Biochemist: The target is an HPt domain-containing protein from Psychrosphaera: MKNTFCVDDLIMNFEGLPEVMLIDALESYCSEAQVYITELRSADLETSVRHAHSVKTMSKMVGARFMATICEEFEKTEGSGKVKKEHILAHWPEVKIEIETYVASLKY

The starting nanobody, numbered sequentially, is: QVQLVESGGGLVQAGGSLRLSCAASGSIENFWFVGWYRQAPGKQRELVAAITKSGNLFYADSVKGRFTLSRDNAKNTVYLQMNSLKPEDTAVYYCNVITGGPYWGQGTQVTVSS

Here is the predicted structure of the unmutated complex.
Amino acid sequence: MKNTFCVDDLIMNFEGLPEVMLIDALESYCSEAQVYITELRSADLETSVRHAHSVKTMSKMVGARFMATICEEFEKTEGSGKVKKEHILAHWPEVKIEIETYVASLKY
Amino acid sequence: QVQLVESGGGLVQAGGSLRLSCAASGSIENFWFVGWYRQAPGKQRELVAAITKSGNLFYADSVKGRFTLSRDNAKNTVYLQMNSLKPEDTAVYYCNVITGGPYWGQGTQVTVSS
């Protein structure tokens, strides 16, 4: 089962942070990771590995465990393993929707 | 790995000032969150001041107008200027940085005498 978004990881990483700061972190994740994901579609291998590293790091911070795992595998194997960039691209909408849903629950 | 070293704590009379420093081993431009927490004896650690990568600032109500958080990216250092100190500000102050996970410094003691 995919660990699309783990709220417990978010809360642990952002100890005692007010909801407004958690919302800021999550919205920043969605907007910044989206830039890397969009560029990933047409990036060469070297750039794709760097983008996977960036998305991995951001995903760990907010608790997007599966995204972090597949980005790490892609980075580690430089695309020569089981995880291809298309797996990262396909998973992104699931992560984004879950995080946006959580953010909406904090705002309303 | 990120290493954080706090400094600038000490003993000060009420009404006085201290400036805490937190030197990081990595670039703080890549941090999603940089903050100062404090913990008084027998109490839970509380957030005092923080800045996000986007530049949003937070201050606890108890320190607003007295404390100022700033950073120097060239030195990889975050500062907490503490003015008009009160005995209630007595605590161990910790620097916290979030980049791929949370990192904490060892803490620096601030003691404000009445």
């Amino acid at each position: 089962m995919k660990n699309t978004f783990c709220v417990d990881d978010l809360i642990m990483n952002f100890e005692g942070l007010p909801e407004v700061m958690l919302i800021d972190a999550l919205e920043s994740y969605c907007s910044e990771a989206q830039v890397y994901i969009t560029e990933l579609r047409s990036a060469d291998l070297e750039t794709s590995v760097r983008h996977a590293h960036s998305v991995k790091t951001m995903s760990k911070m907010v608790g997007a465990r599966f995204m972090a795992t597949i980005c790490e595998e892609f980075e580690k194997t430089e695309g020569s393993g089981k995880v291809k960039k298309e797996h990262i691209l396909a998973h992104w909408p699931e992560v984004k929707i879950e995080i946006e849903t959580y953010v909406a629950s904090l705002k309303y | 790995q990120v290493q954080l070293v706090e400094s600038g704590g000490g003993l000060v009379q009420a009404g006085g000032s201290l400036r805490l420093s937190c030197a990081a081993s990595g670039s703080i431009e890549n941090f999603w969150f940089v903050g100062w927490y404090r913990q008084a004896p027998g109490k839970q650690r509380e957030l005092v001041a923080a800045i996000t990568k986007s530049g949003n600032l937070f201050y606890a109500d108890s320190v607003k107008g007295r404390f100022t958080l700033s950073r120097d990216n060239a030195k990889n250092t975050v500062y907490l200027q503490m003015n008009s100190l009160k005995p209630e500000d007595t605590a161990v102050y910790y620097c916290n940085v979030i980049t791929g996970g949370p990192y904490w410094g060892q803490g620096t003691q601030v003691t404000v005498s009445s």

Structural biologist: All structures and binding outcomes here are computed predictions, not assay measurements.

Biochemist: The first round is W32H/N56R. What do those binder residues touch?

Structural biologist: Trp32 in CDR1 lies against target Ser28, Tyr29, Glu32, Met58 and Met61, while Asn56 in CDR2 hydrogen-bonds to target Asp24. Computed binding is essentially unchanged, so the start remains the incumbent. His32 keeps both methionines and bonds to Glu32, Arg56 trades Asp24 for Met21, and binder Gly100 gains a backbone bond to Met61. Gains and losses may cancel.

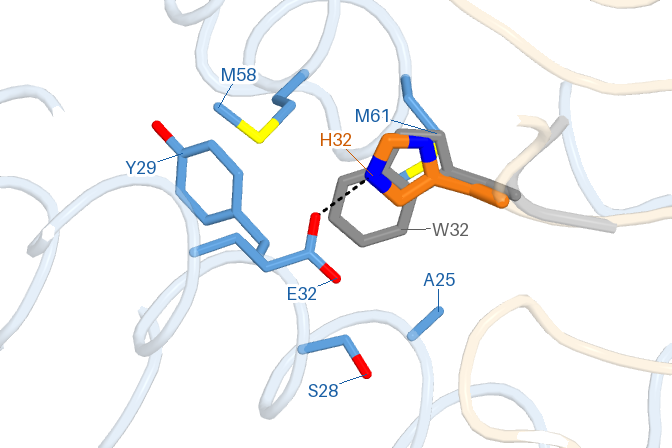
W32H, old side chain gray and new orange, with target residues including Glu32, Met58 and Met61 in blue. Throughout, dashed lines are the polar contacts of just the one model drawn; some don't hold up in repeat predictions, and the text doesn't count them.

Biochemist: What about L57S, at a CDR2 position without lasting target contact?

Structural biologist: The modelled interaction holds level, and Leu57 stays. Serine doesn't engage the target either, which probably explains the indifference.

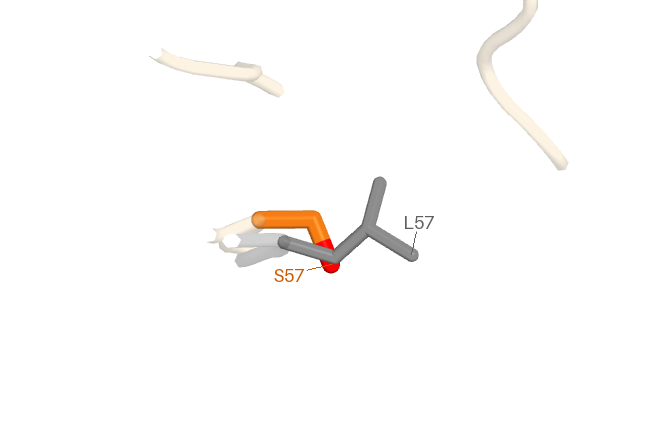
L57S, with no target residue near enough to draw.

Biochemist: Next is K53R/S54L in CDR2. Lys53 forms a salt bridge with target Glu32, and Ser54 hydrogen-bonds to target Asp24.

Structural biologist: The pair is predicted to improve binding and becomes the incumbent. Arg53 keeps the bridge and adds a hydrogen bond to target Ser28, Leu54 rests against Asp24 and Ser28, and both make backbone hydrogen bonds with Asp24. Fuller coverage of this helix may outweigh binder Tyr37 losing target Glu15, though neither mutation can be credited alone.

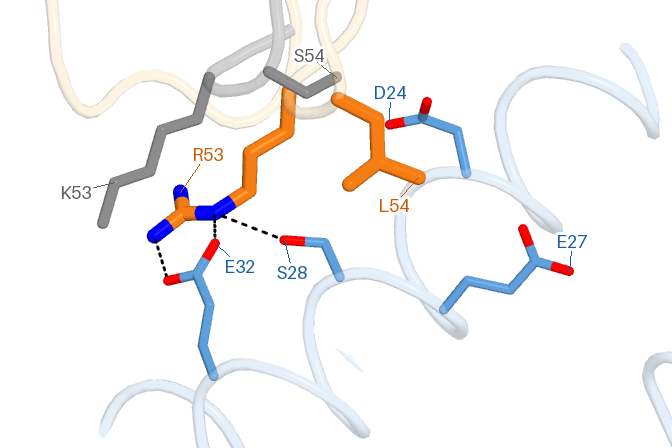
K53R/S54L beside target Asp24, Ser28 and Glu32.

Biochemist: And P102S in CDR3, where proline only grazes target Asn13 and Glu15?

Structural biologist: Computed binding goes up, so Ser102 is carried forward. It hydrogen-bonds to Glu15, although binder Arg53 loses its bond to target Ser28. Unlike proline, serine can donate hydrogen bonds and lets the backbone flex, and either could help beside this acidic loop residue.

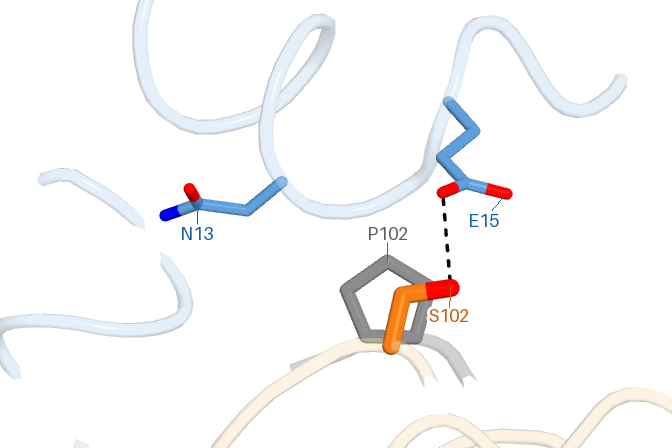
P102S near target Asn13 and Glu15.

Biochemist: G100H adds a side chain at a CDR3 position with no consistent contact. What follows?

Structural biologist: Predicted binding hardly moves, and the incumbent stands. The binder repositions, with His100 bonding to target Glu32 and the Met58 backbone and touching Tyr36. But binder Trp32 loses target Phe14, Ala25 and Met61, so the new contacts apparently just replace old ones.

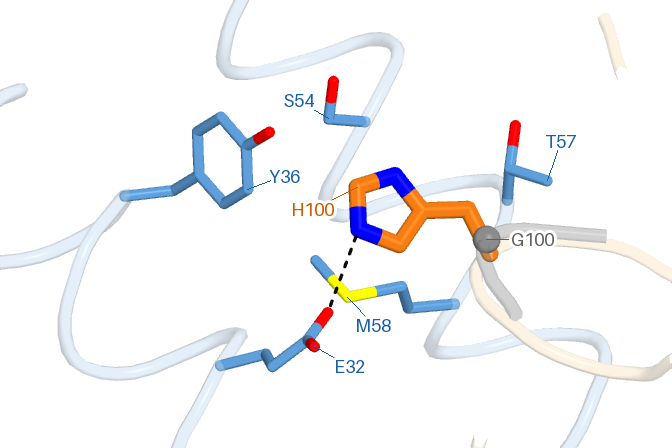
G100H near target Glu32, Tyr36 and Met58, with the old binder overlaid on the new pose.

Biochemist: How about R53W/L54Y? Arg53 pairs with target Glu32, and both old residues contact Asp24 and Ser28.

Structural biologist: This is predicted to destabilize the complex greatly. The binder shifts, and the aromatics retain only Ser28. Losing the charge pair and crowding a polar patch are both plausible causes, but this round cannot separate them.

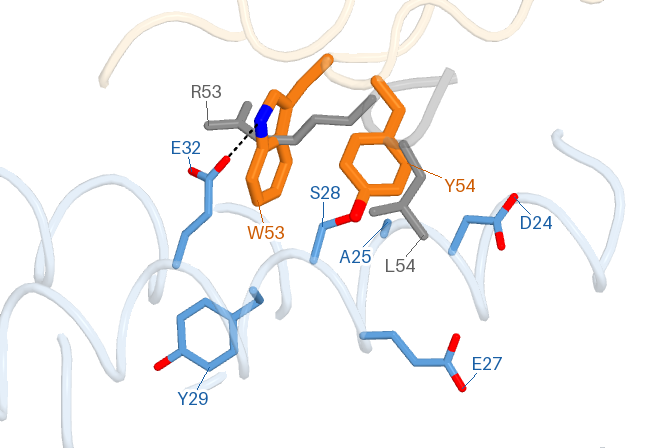
R53W/L54Y beside target Asp24, Ser28 and Glu32.

Biochemist: Then F58H/I98L. Phe58 in CDR2 touches target Met21, and Ile98 in CDR3 touches target Phe14.

Structural biologist: The modelled interaction gets weaker. Both contacts survive, while His58 adds target Val20 and Leu98 adds Met61, so the contacts don't explain the decline. Histidine may be too polar for that greasy surface, but either mutation could be responsible.

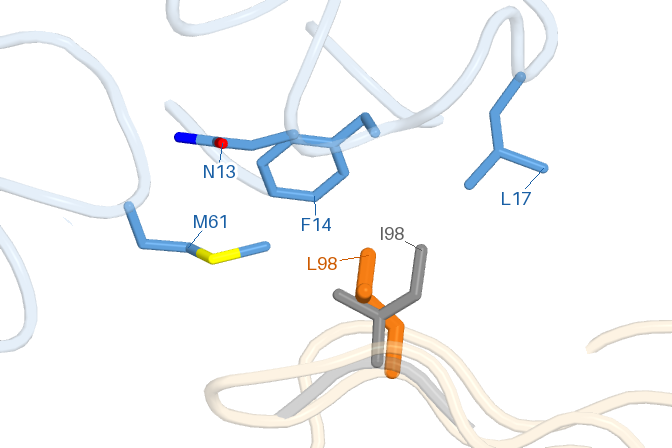
I98L near target Phe14, Leu17 and Met61.

Biochemist: What does R53N do, replacing the arginine that reaches target Asp24, Ser28 and Glu32?

Structural biologist: Computed binding drops sharply. Asn53 hydrogen-bonds to Ser28 and Glu32, but the binder moves and its Ser102 loses the bond to target Glu15. A short, neutral amide seems a poor substitute for a long, charged side chain.

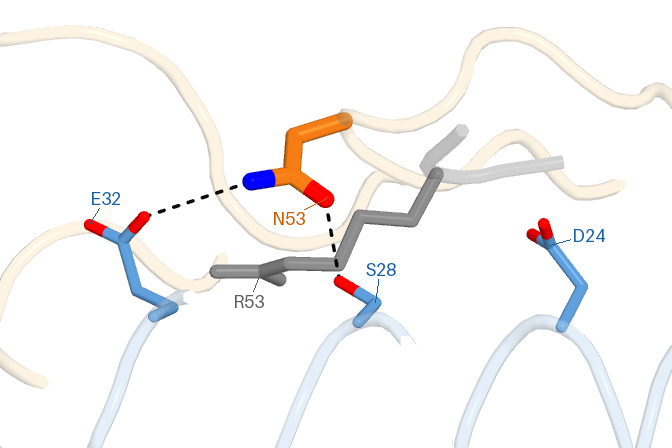
R53N with target Asp24, Ser28 and Glu32.

Biochemist: F33W enlarges a CDR1 ring that sits against target Leu17 and Met21. How does it fare?

Structural biologist: It is predicted to impair binding severely. No reliable binding arrangement emerges, so there are no new contacts to interpret. The indole may simply be too large for the space.

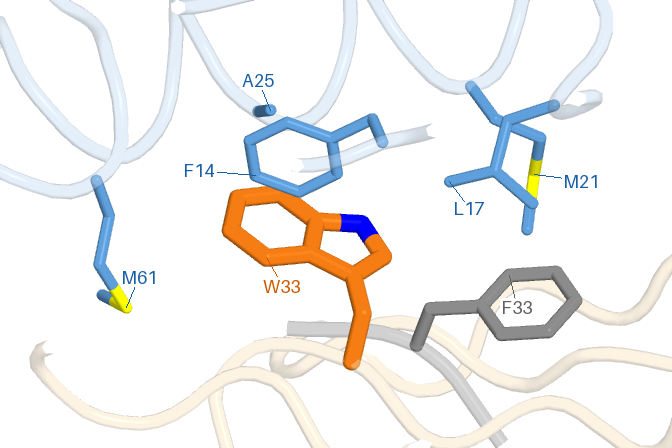
F33W near target Phe14, Leu17 and Met21.

Biochemist: R53V puts a branched hydrophobe in place of the arginine paired with target Glu32. What happens?

Structural biologist: The modelled interaction becomes much weaker. Val53 finds no lasting partner, and the binder settles differently, its Glu29 bonding to target His53. Valine presumably lacks both the reach and the charge that Glu32 calls for.

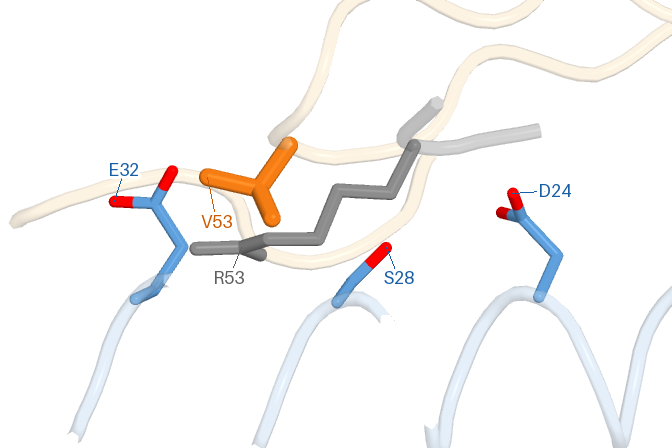
R53V with target Asp24, Ser28 and Glu32.

Biochemist: Now T52S in CDR2. Thr52 touches target Met21 and Asp24, hydrogen-bonding to the latter.

Structural biologist: Computed binding rises substantially, making this the incumbent. Ser52 keeps the hydrogen bond, while binder Phe33 gains target Phe14 and Ala25, and binder Phe58 gains Asp24. Removing threonine's methyl group probably lets the neighboring rings settle closer while preserving the useful hydroxyl.

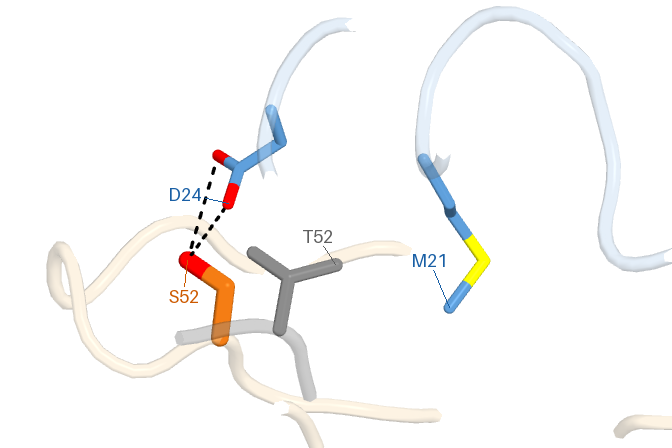
T52S beside target Met21 and Asp24.

Biochemist: And F58A? That ring now covers target Val20, Met21 and Asp24.

Structural biologist: A large destabilization of the complex is predicted. Ala58 touches target Pro18 and Met21 in an altered pose, and binder Trp32 loses target Met61. The ring likely provides a broad nonpolar surface that a methyl cannot.

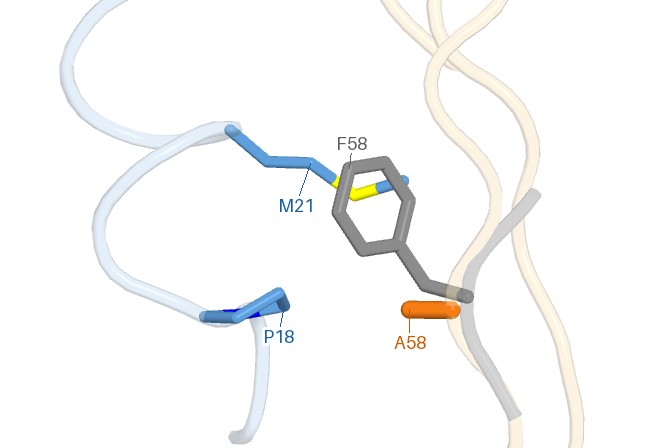
F58A near target Pro18 and Met21, with the old binder overlaid on the new pose.

Biochemist: What of R53A, where arginine lies along target Ser28 and bridges to Glu32?

Structural biologist: Computed binding falls steeply. Ala53 holds on to nothing, the binder moves, and its Trp32 loses target Phe14, Ala25 and Met61. Since tiny alanine also fares badly, bulk alone is unlikely to explain the earlier losses here. Each of those replacements removes the positive charge.

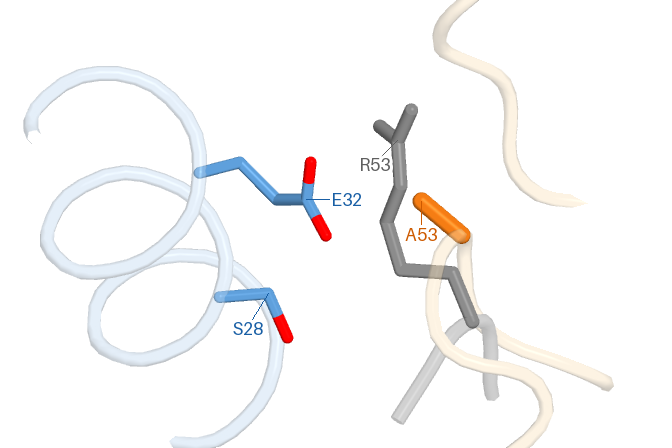
R53A with target Ser28 and Glu32.

Biochemist: Next comes N56Q/I98V. Asn56 hydrogen-bonds to target Asp24, and Ile98 contacts target Phe14.

Structural biologist: Together they are predicted to impair binding markedly. Gln56 only brushes Met21 and Asp24, Val98 touches Phe14 and Met61, and binder Phe58 loses target Val20 and Asp24. The longer amide may misfit, but the first round loses the same bond without net cost, and valine's share is unknown.

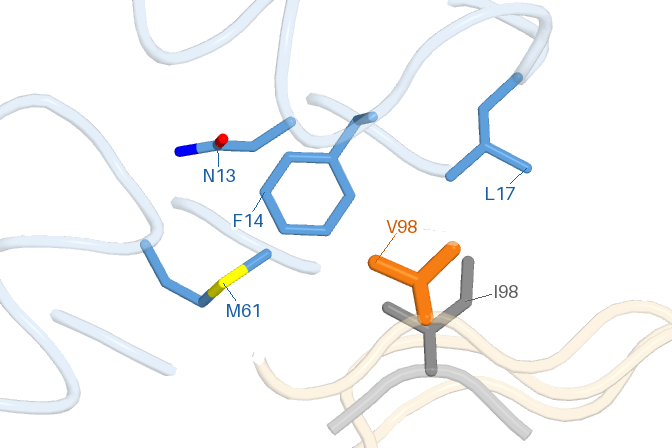
I98V near target Phe14, Leu17 and Met61.

Biochemist: Does L54N matter, given that Leu54 rests against target Ser28?

Structural biologist: The modelled interaction is about as strong as before, and leucine stays. Asn54 hydrogen-bonds to Ser28 instead, suggesting that this position accepts either polar or nonpolar contact.

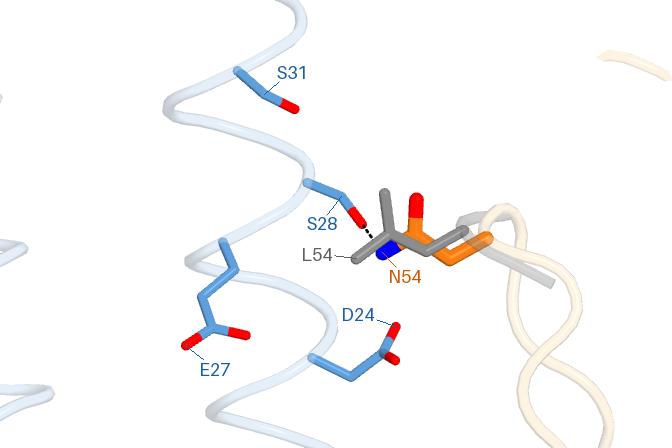
L54N near target Asp24, Glu27, Ser28 and Ser31.

Biochemist: And W32V? Trp32 now spans target Phe14, Ala25, Met58, Met61 and Val62.

Structural biologist: Computed binding goes down dramatically, and the binder cannot be placed with confidence. Valine is probably too small to fill this hydrophobic site. Histidine, tolerated earlier alongside N56R, at least retains a flat ring.

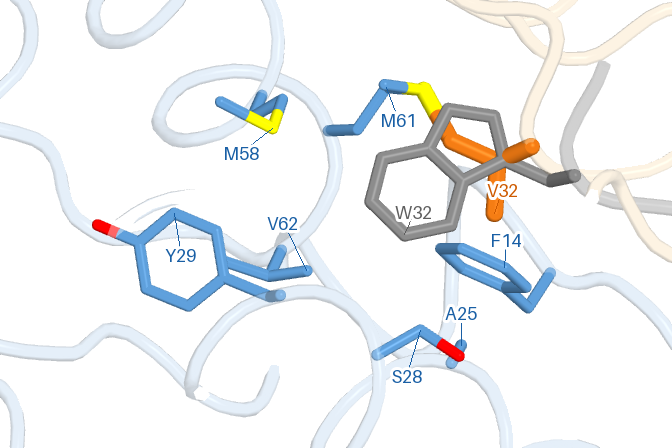
W32V among target Phe14, Ala25, Met58, Met61 and Val62.

Biochemist: What about S102D? In this incumbent, Ser102 only skims target Glu15.

Structural biologist: It is predicted to destabilize the complex considerably. The binder reorients, with Asp102 against target Met61, and binder Phe58 loses target Val20. Repulsion between aspartate and Glu15 is a plausible cause.

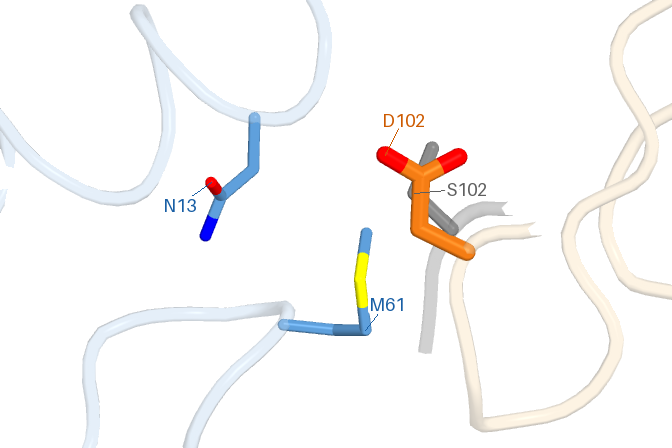
S102D near target Asn13 and Met61, with the old binder overlaid on the new pose.

Biochemist: F33L swaps the ring contacting target Phe14, Leu17, Met21 and Ala25 for an aliphatic chain. The result?

Structural biologist: The modelled interaction weakens greatly. Leu33 keeps Phe14, Leu17 and Met21 but misses Ala25, and binder Arg53 comes off target Ser28. With tryptophan also disfavored, the site seems to select for phenylalanine's size and shape.

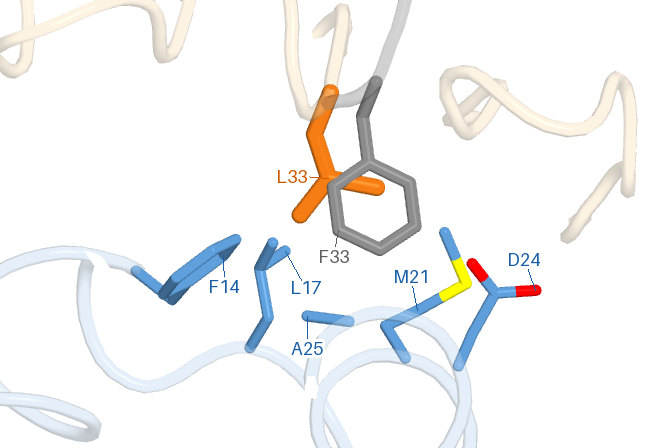
F33L among target Phe14, Leu17, Met21 and Ala25.

Biochemist: And S52T/L54I, where Ser52 bonds to target Asp24 and Leu54 touches target Ser28?

Structural biologist: Computed binding goes down a long way. Both contacts persist and Thr52 touches target Met21 again, but binder Leu47 loses Met21 and binder Phe58 loses Asp24. The restored methyl is the likelier culprit, given the earlier T52S result, though isoleucine may contribute.

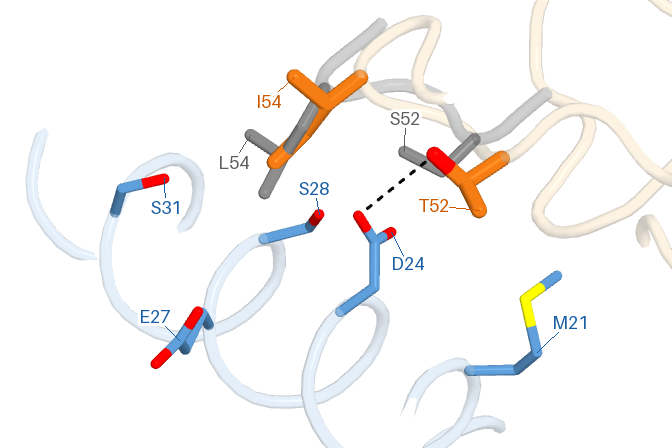
S52T/L54I beside target Met21, Asp24 and Ser28.

Biochemist: Which design comes out best overall?

Structural biologist: The incumbent carrying T52S/K53R/S54L/P102S, with a confidently modelled interface and far stronger predicted binding than the start: QVQLVESGGGLVQAGGSLRLSCAASGSIENFWFVGWYRQAPGKQRELVAAISRLGNLFYADSVKGRFTLSRDNAKNTVYLQMNSLKPEDTAVYYCNVITGGSYWGQGTQVTVSS

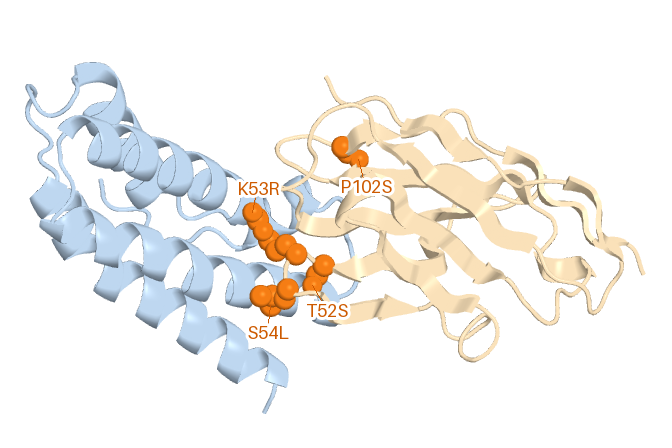
The final complex, target pale blue and binder pale orange, with side chains that differ from the start as orange spheres.

Biochemist: So what does this target want from a binder?

Structural biologist: The predictions favor aromatic rings over its hydrophobic surface. Binder Trp32 covers target Phe14, Ala25, Met58, Met61 and Val62, binder Phe33 fits against Phe14, Leu17, Met21 and Ala25, and binder Phe58 covers Val20 and Met21. The binder's Ile98 and framework Leu47 add nonpolar contact with target Phe14 and Met21, respectively.

On the polar side, they favor a long positive side chain at binder position 53 for target Glu32, and a small hydroxyl at 52 for target Asp24, which binder Asn56 also bonds. Serine is preferred at binder position 102, while 54 and 57 allow some variation. They argue against small aliphatic residues at binder positions 32 and 58, resizing Phe33, neutralizing 53, threonine at 52 and aspartate at 102.